# Designing a minibinder against 4-hydroxybenzoyl-CoA thioesterase

This site on 4-hydroxybenzoyl-CoA thioesterase, from the Chryseobacterium group, poses a double chemical problem: a strand edge needs hydrogen-bond partners, while aromatic side chains beside it need nonpolar cover. A 93-residue minibinder has to supply both. All structures and binding effects here are computed and would need checking by experiment.

Target: MKFIKEQRIRFEHCDPAGIVFYPRYFEMLNGLMEDFFREVLDYPFENMHQDSGIPTVDIKTQFKSPAKLGDTISKSMYISKLGKTSCTYQYVFSLGDKTVLEGEGTIVFVSFENGGIQPKDWDKLRSKMEDYLAG

Starting binder: SLLGFGYSPYALMIFASKINPNGEMTVSAREVPVPLNITEKEVEKIAKEAAKEYKKEGYQELLVFSKSLDQWYRIDLKDDDLKFSIFDPADYQ

Computed backbone of the complex, before any changes:
Amino acid sequence: MKFIKEQRIRFEHCDPAGIVFYPRYFEMLNGLMEDFFREVLDYPFENMHQDSGIPTVDIKTQFKSPAKLGDTISKSMYISKLGKTSCTYQYVFSLGDKTVLEGEGTIVFVSFENGGIQPKDWDKLRSKMEDYLAG
Amino acid sequence: SLLGFGYSPYALMIFASKINPNGEMTVSAREVPVPLNITEKEVEKIAKEAAKEYKKEGYQELLVFSKSLDQWYRIDLKDDDLKFSIFDPADYQ
């Protein structure tokens, strides 16, 4: 199953020529992941961040075609690998039939309890995450 | 995430980019944990260490964002001196 959200390209995302400043796409990606945790996992960041987190270990993106001010893009993701304490996801941002960008990211679930950073098992979250596991 | 990708005051955002032979851009992105009171000099040190590693991997440009300083920085990885400079996103092309 894929998780899909729409994103309007706004003035705040763009340089004066109306072209997206590419780091803004990673803000949009982070928003997609935040919405996934809120809407699918019932585990919004405001609850998670009291004692836990999902730091990004790695993100690698290929930019295929531009988006510009006023475009509405589709942001989609699915999980390609689900470890005991890690998750690798694939994502695609699309404008109609055209791919804007595609890539892969890896997060690790961690606890901040006991004065350090410890890997944390997905536990109860795992079964719903598996609905989005493909491959 | 506690170190939230993109805009945590407890992390630097580092973006390395290169133009591939086919004309498409590849970007590698990551967070580096930092204290809330990080100074610009400390940002420069972290950015230059990352720049050396990304340069070895063929990346051509590094962008760095500090939420706590509310500031973007740039290093041209094609230059051997790896000059660290303040960067205004409005000037990016």

Each design mutates the parent, the best binder so far. Residues belong to the binder unless marked as the target's.

## 1. Y59H, W72Y

Loop residue Tyr59 grazes target Lys60, and Trp72 in strand 4 rests on target Phe21 and Pro23. What happens with smaller rings?

Result: The pair is predicted to be neutral, and the parent stays. Tyr72 keeps both partners, suggesting that a single ring suffices, while His59 makes no steady contact.

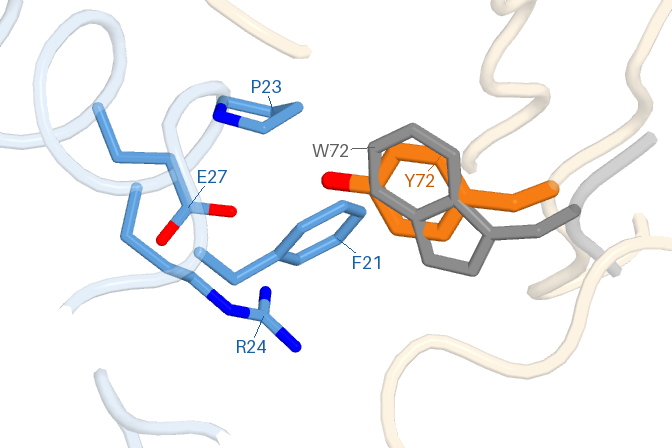
W72Y (old side chain gray, new orange) beside target Phe21 and Pro23 (blue). The close-ups each come from a single predicted structure, whose polar contacts are dashed; the discussion ignores those that don't recur across predictions.

## 2. F5L, T26S

Loop residue Phe5 touches target Phe26, Asn30, Thr56 and Ile59. Thr26 in strand 2 meets target Lys60 and hydrogen-bonds to target Gln62. Does trimming both matter?

Result: The mutations are predicted to be harmless but are not kept. Leu5 covers a similar patch and Ser26 retains the hydrogen bond. Ser28 picks up target Lys60, perhaps compensating for lost packing.

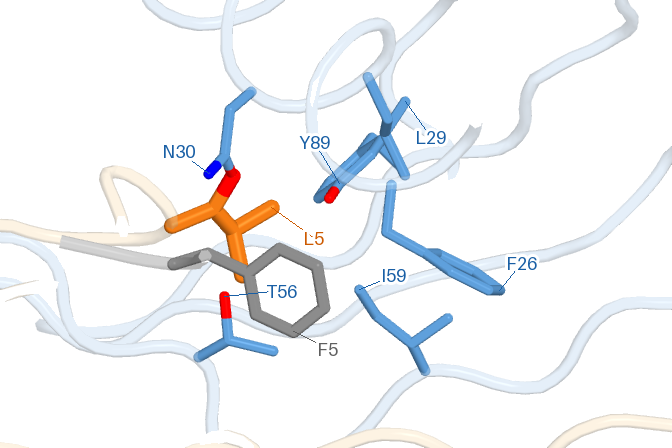
F5L with target Leu29, Asn30, Thr56 and Ile59.

## 3. S1N, F5L, Q93T

At the chain ends, Ser1 brushes target Phe45, His49 and Pro55, and Gln93 has no steady partner. What if both change along with Phe5?

Result: Binding is about as likely, by the model, so the parent stands. Neither new end grips the target. Leu5 keeps target Asn30 and Ile59, again suggesting that an aliphatic side chain can serve.

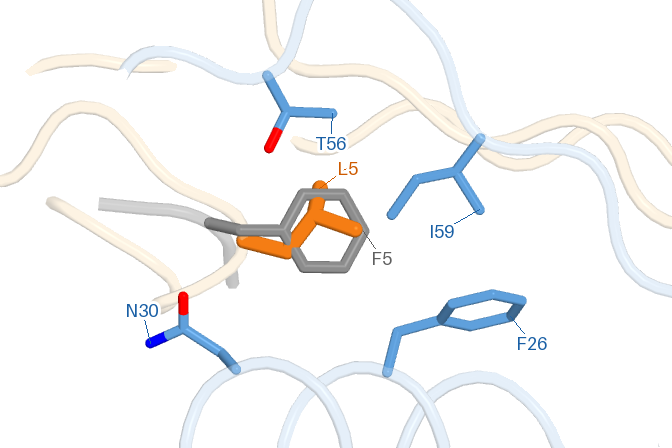
F5L with target Phe26, Asn30 and Ile59.

## 4. S1T, M25W, V27W

In strand 2, Met25 and Val27 both touch target Tyr22 and Phe63, and Val27 also meets target Phe26. How do two tryptophans fare, with threonine at the N-terminus?

Result: The combination is predicted to diminish binding and is dropped. Trp25 loses target Tyr22, Trp27 adds target Tyr25 and Thr61, and Thr1 reaches target Phe112. Backbone pairing survives, so the large rings may simply crowd this aromatic cluster.

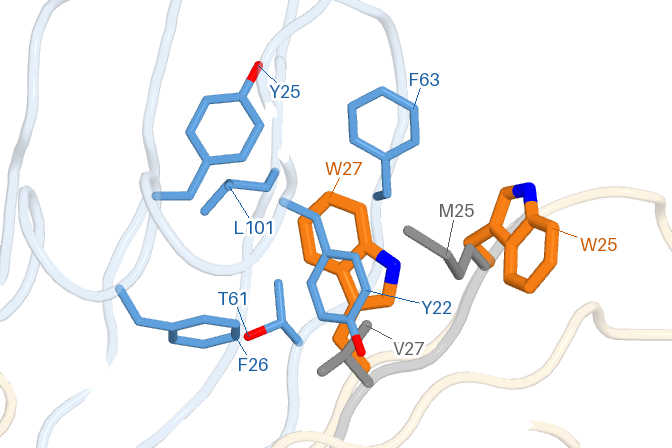
V27W and M25W with target Tyr22, Phe26 and Phe63.

## 5. S1G, Y7F

Ser1 only skims the target, while loop residue Tyr7 lies against target Glu27. What follows when both lose their hydroxyls?

Result: The predicted effect is neutral, leaving the parent unchanged. Gly1 has no steady contact, and Phe7 still meets target Glu27, so the ring probably supplies that contact.

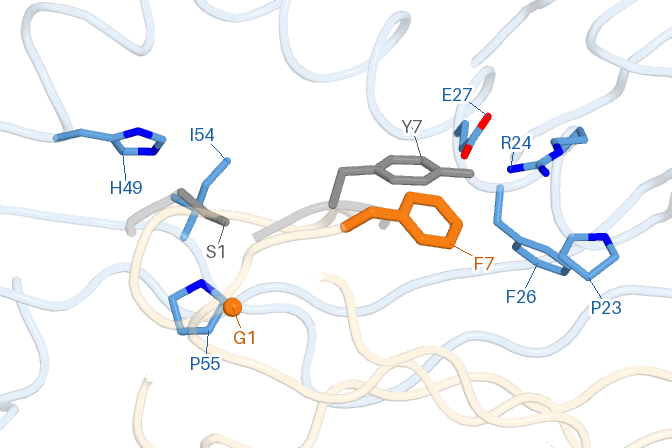
Y7F and S1G with target Glu27, His49 and Pro55.

## 6. V27L, Y59F

Val27 sits among target Tyr22, Phe26 and Phe63, and Tyr59 just reaches target Lys60. What do two conservative mutations do?

Result: They are predicted to be strongly deleterious and are discarded. Leu27 adds packing against target Thr61, while Phe59 and Thr26 lose target Lys60. Compact, β-branched valine may suit this strand better than larger residues, though neither mutation is tested alone.

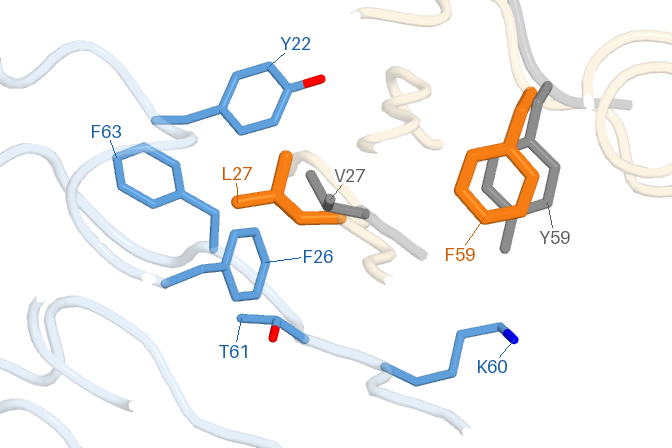
V27L and Y59F with target Tyr22, Phe26, Lys60 and Phe63.

## 7. F15L, Y92M

Phe15 in strand 1 covers target Tyr22, Pro23 and Phe26. Tyr92, in the C-terminal loop, touches target Phe21 and Tyr22. Can nonaromatic side chains stand in?

Result: This design is less likely to bind, by the model, and is set aside. Leu15 keeps the same partners, but Met92 loses target Tyr22. Flat rings may cover this aromatic surface more fully.

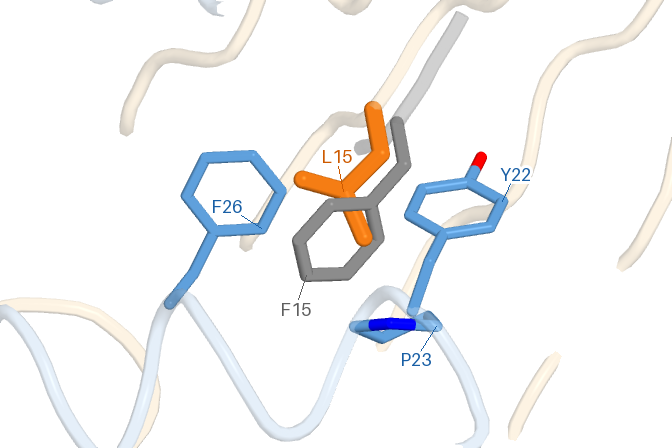
F15L with target Tyr22, Pro23 and Phe26.

## 8. F15I, E31A

Phe15 faces the target helix around Pro23, and Glu31 in strand 2 hydrogen-bonds to the backbone of target Thr56. What comes of shrinking both?

Result: The pair is predicted to be harmful, so the parent remains. Ile15 keeps its neighbors, Ala31 disengages, and the Phe5 backbone loses its hydrogen bond to target Asn30. Either the missing ring or the lost bonds could be responsible.

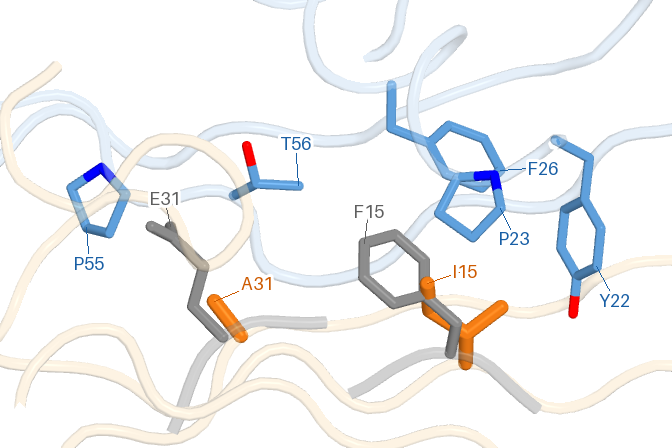
F15I and E31A with target Tyr22, Phe26 and Thr56.

## 9. S1G, Y7F, E31Q

Ser1 is loosely engaged, Tyr7 meets target Glu27, and Glu31 bonds to target Thr56. What if the mutations of design 5 are joined by an amide at position 31?

Result: The set is predicted to be harmless and is not adopted. Phe7 holds its contact, while Gln31 merely brushes target Pro55 and Thr56. The Glu31 hydrogen bond therefore looks dispensable.

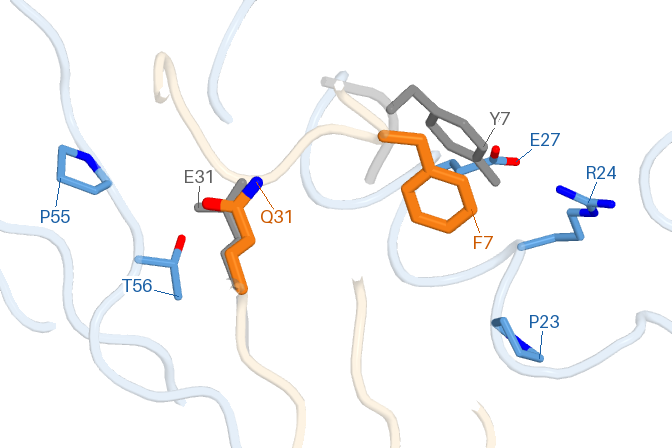
Y7F and E31Q with target Glu27, Pro55 and Thr56.

## 10. F15W, A29K, F87A

Phe15 lies on the target's aromatic patch, Ala29 in strand 2 pairs with target Ile59, and loop residue Phe87 touches target Phe21. How does redistributing their bulk play out?

Result: The model makes binding less likely, and the parent stays. Trp15 keeps its partners and Lys29 adds target Phe26, but Ala87 loses contact and Phe5 gives up several partners. Lost cover on target Phe21 or crowding by tryptophan may contribute.

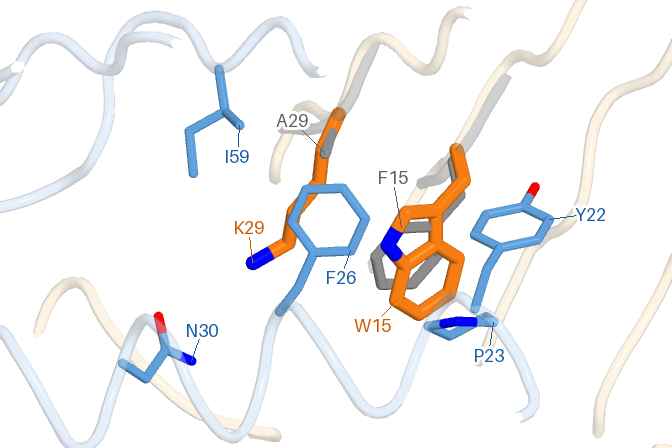
A29K and F15W with target Tyr22, Phe26 and Ile59.

## 11. S1G, L2H, Y7F

In the N-terminal loop, Leu2 leans on target Phe112, Ser1 skims the surface, and Tyr7 meets target Glu27. What does adding histidine to the mutations of design 5 do?

Result: The outcome is predicted to be neutral, and nothing is carried forward. His2 only grazes target His49 and Phe112, and Phe7 keeps its partner. The leucine contact seems to contribute little.

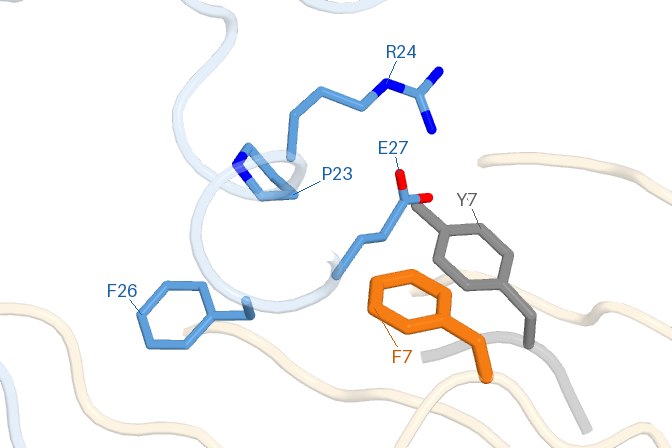
Y7F with target Arg24 and Glu27.

## 12. S17T, E24D, E31D

Ser17 in strand 1 touches target Tyr22. In strand 2, Glu24 forms a salt bridge with target Lys64, and Glu31 bonds to target Thr56. Do an added methyl and shorter acids matter?

Result: Together they are predicted to be deleterious and are dropped. Thr17 and Asp24 preserve their contacts, Asp31 loses its hydrogen bond, and Phe5 loses packing against target Asn30. Since design 9 tolerates losing that bond, the contacts offer no clear explanation.

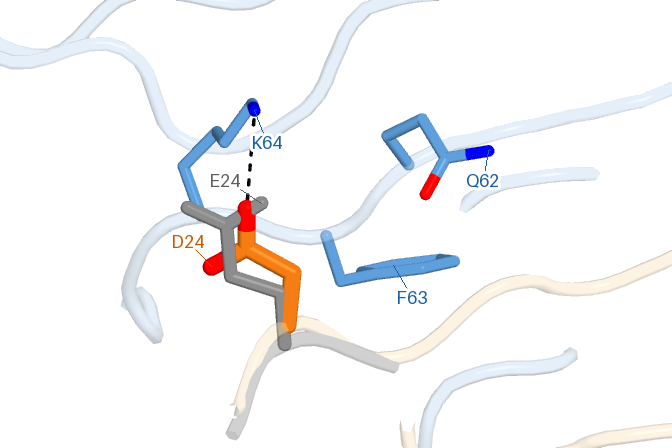
E24D with target Gln62, Phe63 and Lys64.

## 13. F15Y, S17F

Phe15 and Ser17 both reach target Tyr22 from strand 1. What is the effect of adding a hydroxyl to one and a ring to the other?

Result: The mutations are predicted to diminish binding and are not kept. Both positions retain their partners, so the contacts do not explain it, though crowding is possible.

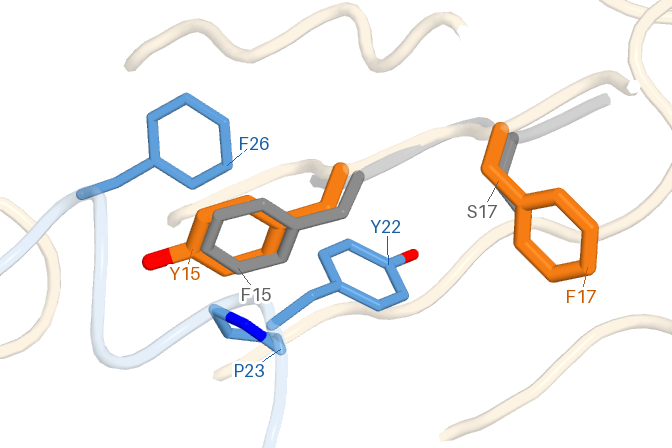
F15Y and S17F with target Tyr22, Pro23 and Phe26.

## 14. F5Y, F15M, A29E

Phe5 and Phe15 share target Phe26, while Phe5 and Ala29 share target Ile59. How does this region take a hydroxyl, a flexible chain and an acid?

Result: The trio is predicted to be harmful, and the parent stands. Tyr5 barely reaches target Asn30 and Phe45, Met15 keeps its partners, and Glu29 adds target Phe26. Polar groups may suit this largely nonpolar patch poorly, and the Phe15 ring is also gone.

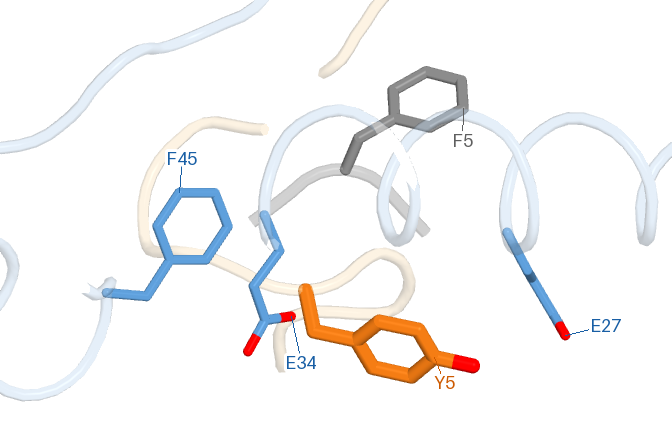
F5Y, with the old binder overlaid on the new pose, beside target Glu27, Glu34 and Phe45.

## 15. L2N, Y7F, I86P

Leu2 touches target Phe112, Tyr7 touches target Glu27, and Ile86 has no steady target contact. What do these three loop mutations bring?

Result: They are predicted to boost binding, and this design becomes the parent. Asn2 grazes target His49 and Phe112, Phe7 keeps its partner, and Pro86 makes no steady contact. No added contact explains the gain. Proline might stiffen the loop carrying Phe87, but its effect is not isolated.

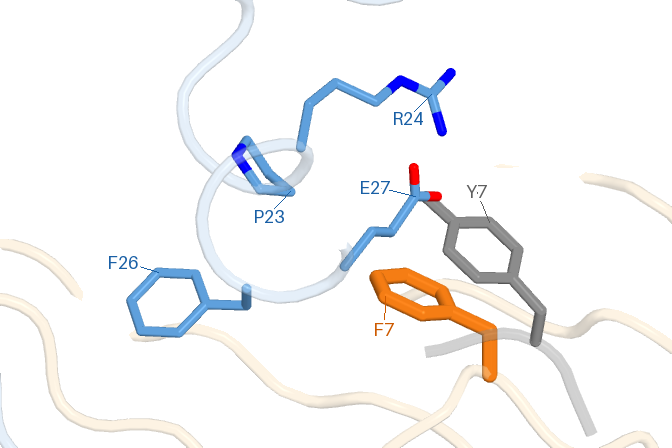
Y7F with target Pro23, Arg24 and Glu27.

## 16. I38V, Q93N

Neither loop residue Ile38 nor C-terminal Gln93 steadily touches the target. Does shortening each by one carbon change anything?

Result: The pair is predicted to be beneficial and is carried into the new parent. Val38 makes no steady contact, but Asn93 hydrogen-bonds to target Asp15 and rests against target Ile19. The shorter amide plausibly fits there, though I38V may also contribute.

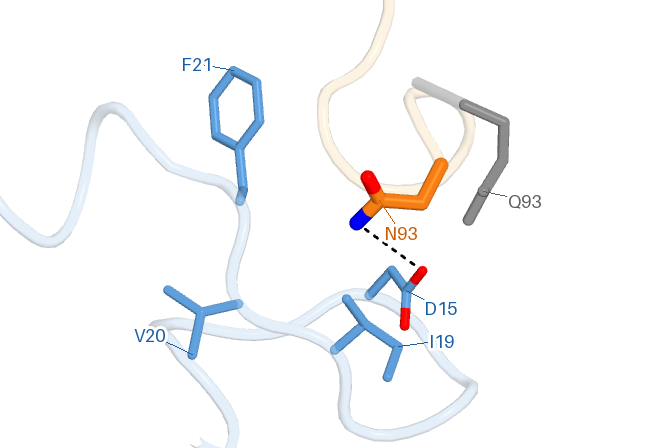
Q93N with target Asp15 and Ile19.

## 17. N20T, Y92T

Asn20 in strand 1 hydrogen-bonds to target Gln62, and Tyr92 covers target Phe21 and Tyr22. How does threonine do at both positions?

Result: This design is far less likely to bind, by the model, and is rejected. Thr20 loses its hydrogen bond, Thr92 disengages, and Asn93 loses both partners. The Tyr92 ring may anchor the whole tail.

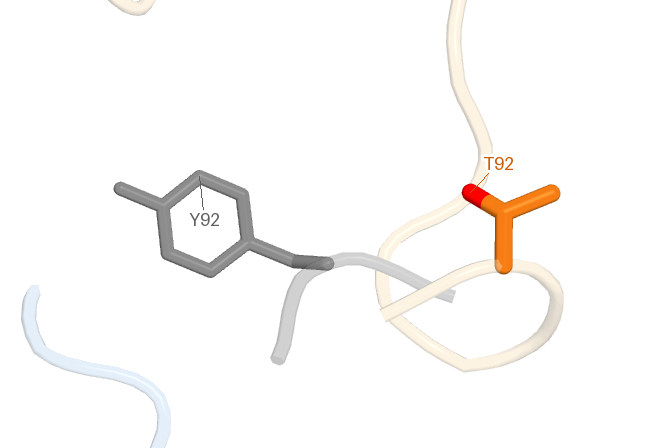
Y92T, with the old binder overlaid on the new pose and no target residue near enough to draw.

## 18. N2I, A29K

Asn2 brushes target Phe112, and Ala29 now touches target Phe26 and Ile59. What happens with a nonpolar residue in the loop and a long, charged one in the strand?

Result: The mutations are predicted to be neutral, so the parent is retained. Ile2 meets target Ile54, while Glu24 loses its salt bridge. Lys29 keeps both packing and backbone pairing, perhaps because its hydrocarbon stem substitutes for alanine's methyl.

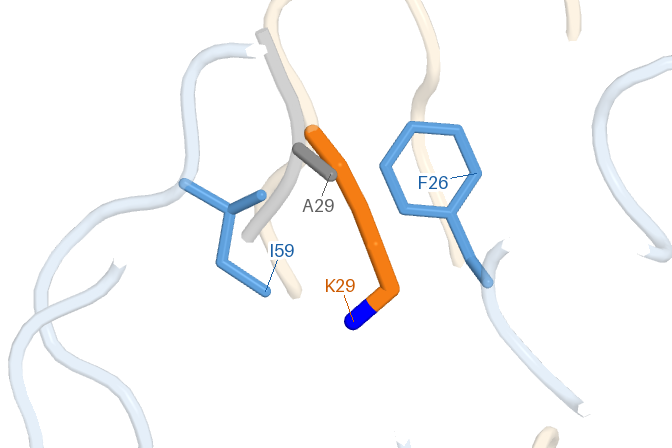
A29K with target Phe26 and Ile59.

## 19. N2L, N93R

Asn2 lightly contacts target Phe112, and Asn93 engages target Asp15 and Ile19. What comes of restoring leucine and offering that acid an arginine?

Result: The pair is predicted to be deleterious and is discarded. Leu2 regains its packing on target Phe112, but Arg93 finds no steady partner. Arginine may be too long despite its complementary charge, although reversing L2N could also matter.

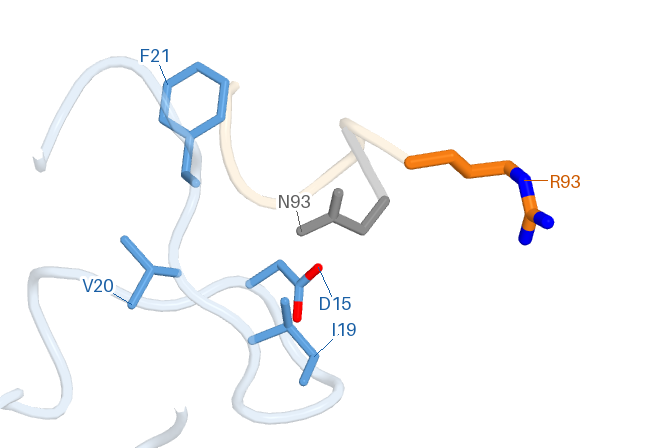
N93R with target Asp15 and Ile19.

## What this target wants from a binder

The best predicted binder is design 16, which carries L2N, Y7F, I38V, I86P and Q93N and has a confidently modelled interface.

Final binder: SNLGFGFSPYALMIFASKINPNGEMTVSAREVPVPLNVTEKEVEKIAKEAAKEYKKEGYQELLVFSKSLDQWYRIDLKDDDLKFSPFDPADYN

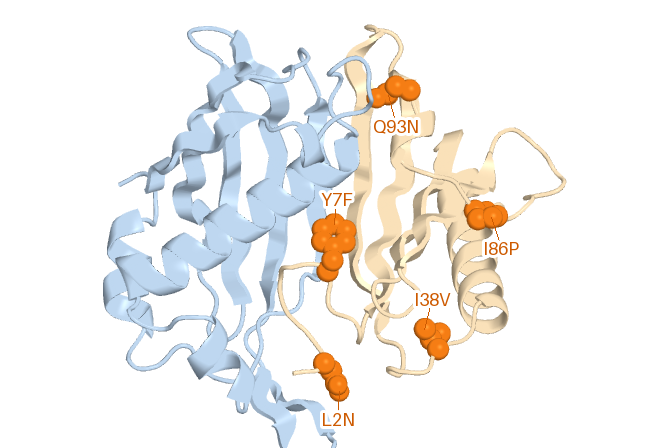
The final complex, with the target pale blue, the binder pale orange and side chains that differ from the start as orange spheres.

The predictions favor a strand whose Met25, Val27 and Ala29 pair with the backbone of target Phe63, Thr61 and Ile59. Alongside, Asn20 and Thr26 hydrogen-bond to target Gln62, and Glu24 meets target Lys64. Position 27 appears to need a compact side chain, whereas position 29 can accept lysine.

They also favor aromatic cover for target Phe21, Tyr22, Pro23 and Phe26, supplied by Phe15, Trp72, Phe87 and Tyr92. A short amide at position 93 reaches target Asp15. Phenylalanine or leucine suits position 5, and in the final model Phe5 lies against target Asn30, Met33, Phe45, Ile54 and Ile107.

Because the mutations come in groups, individual blame is uncertain. Still, the predictions argue against enlarging Val27, replacing Phe15, removing the ring at position 92, or placing tyrosine at 5 or arginine at 93.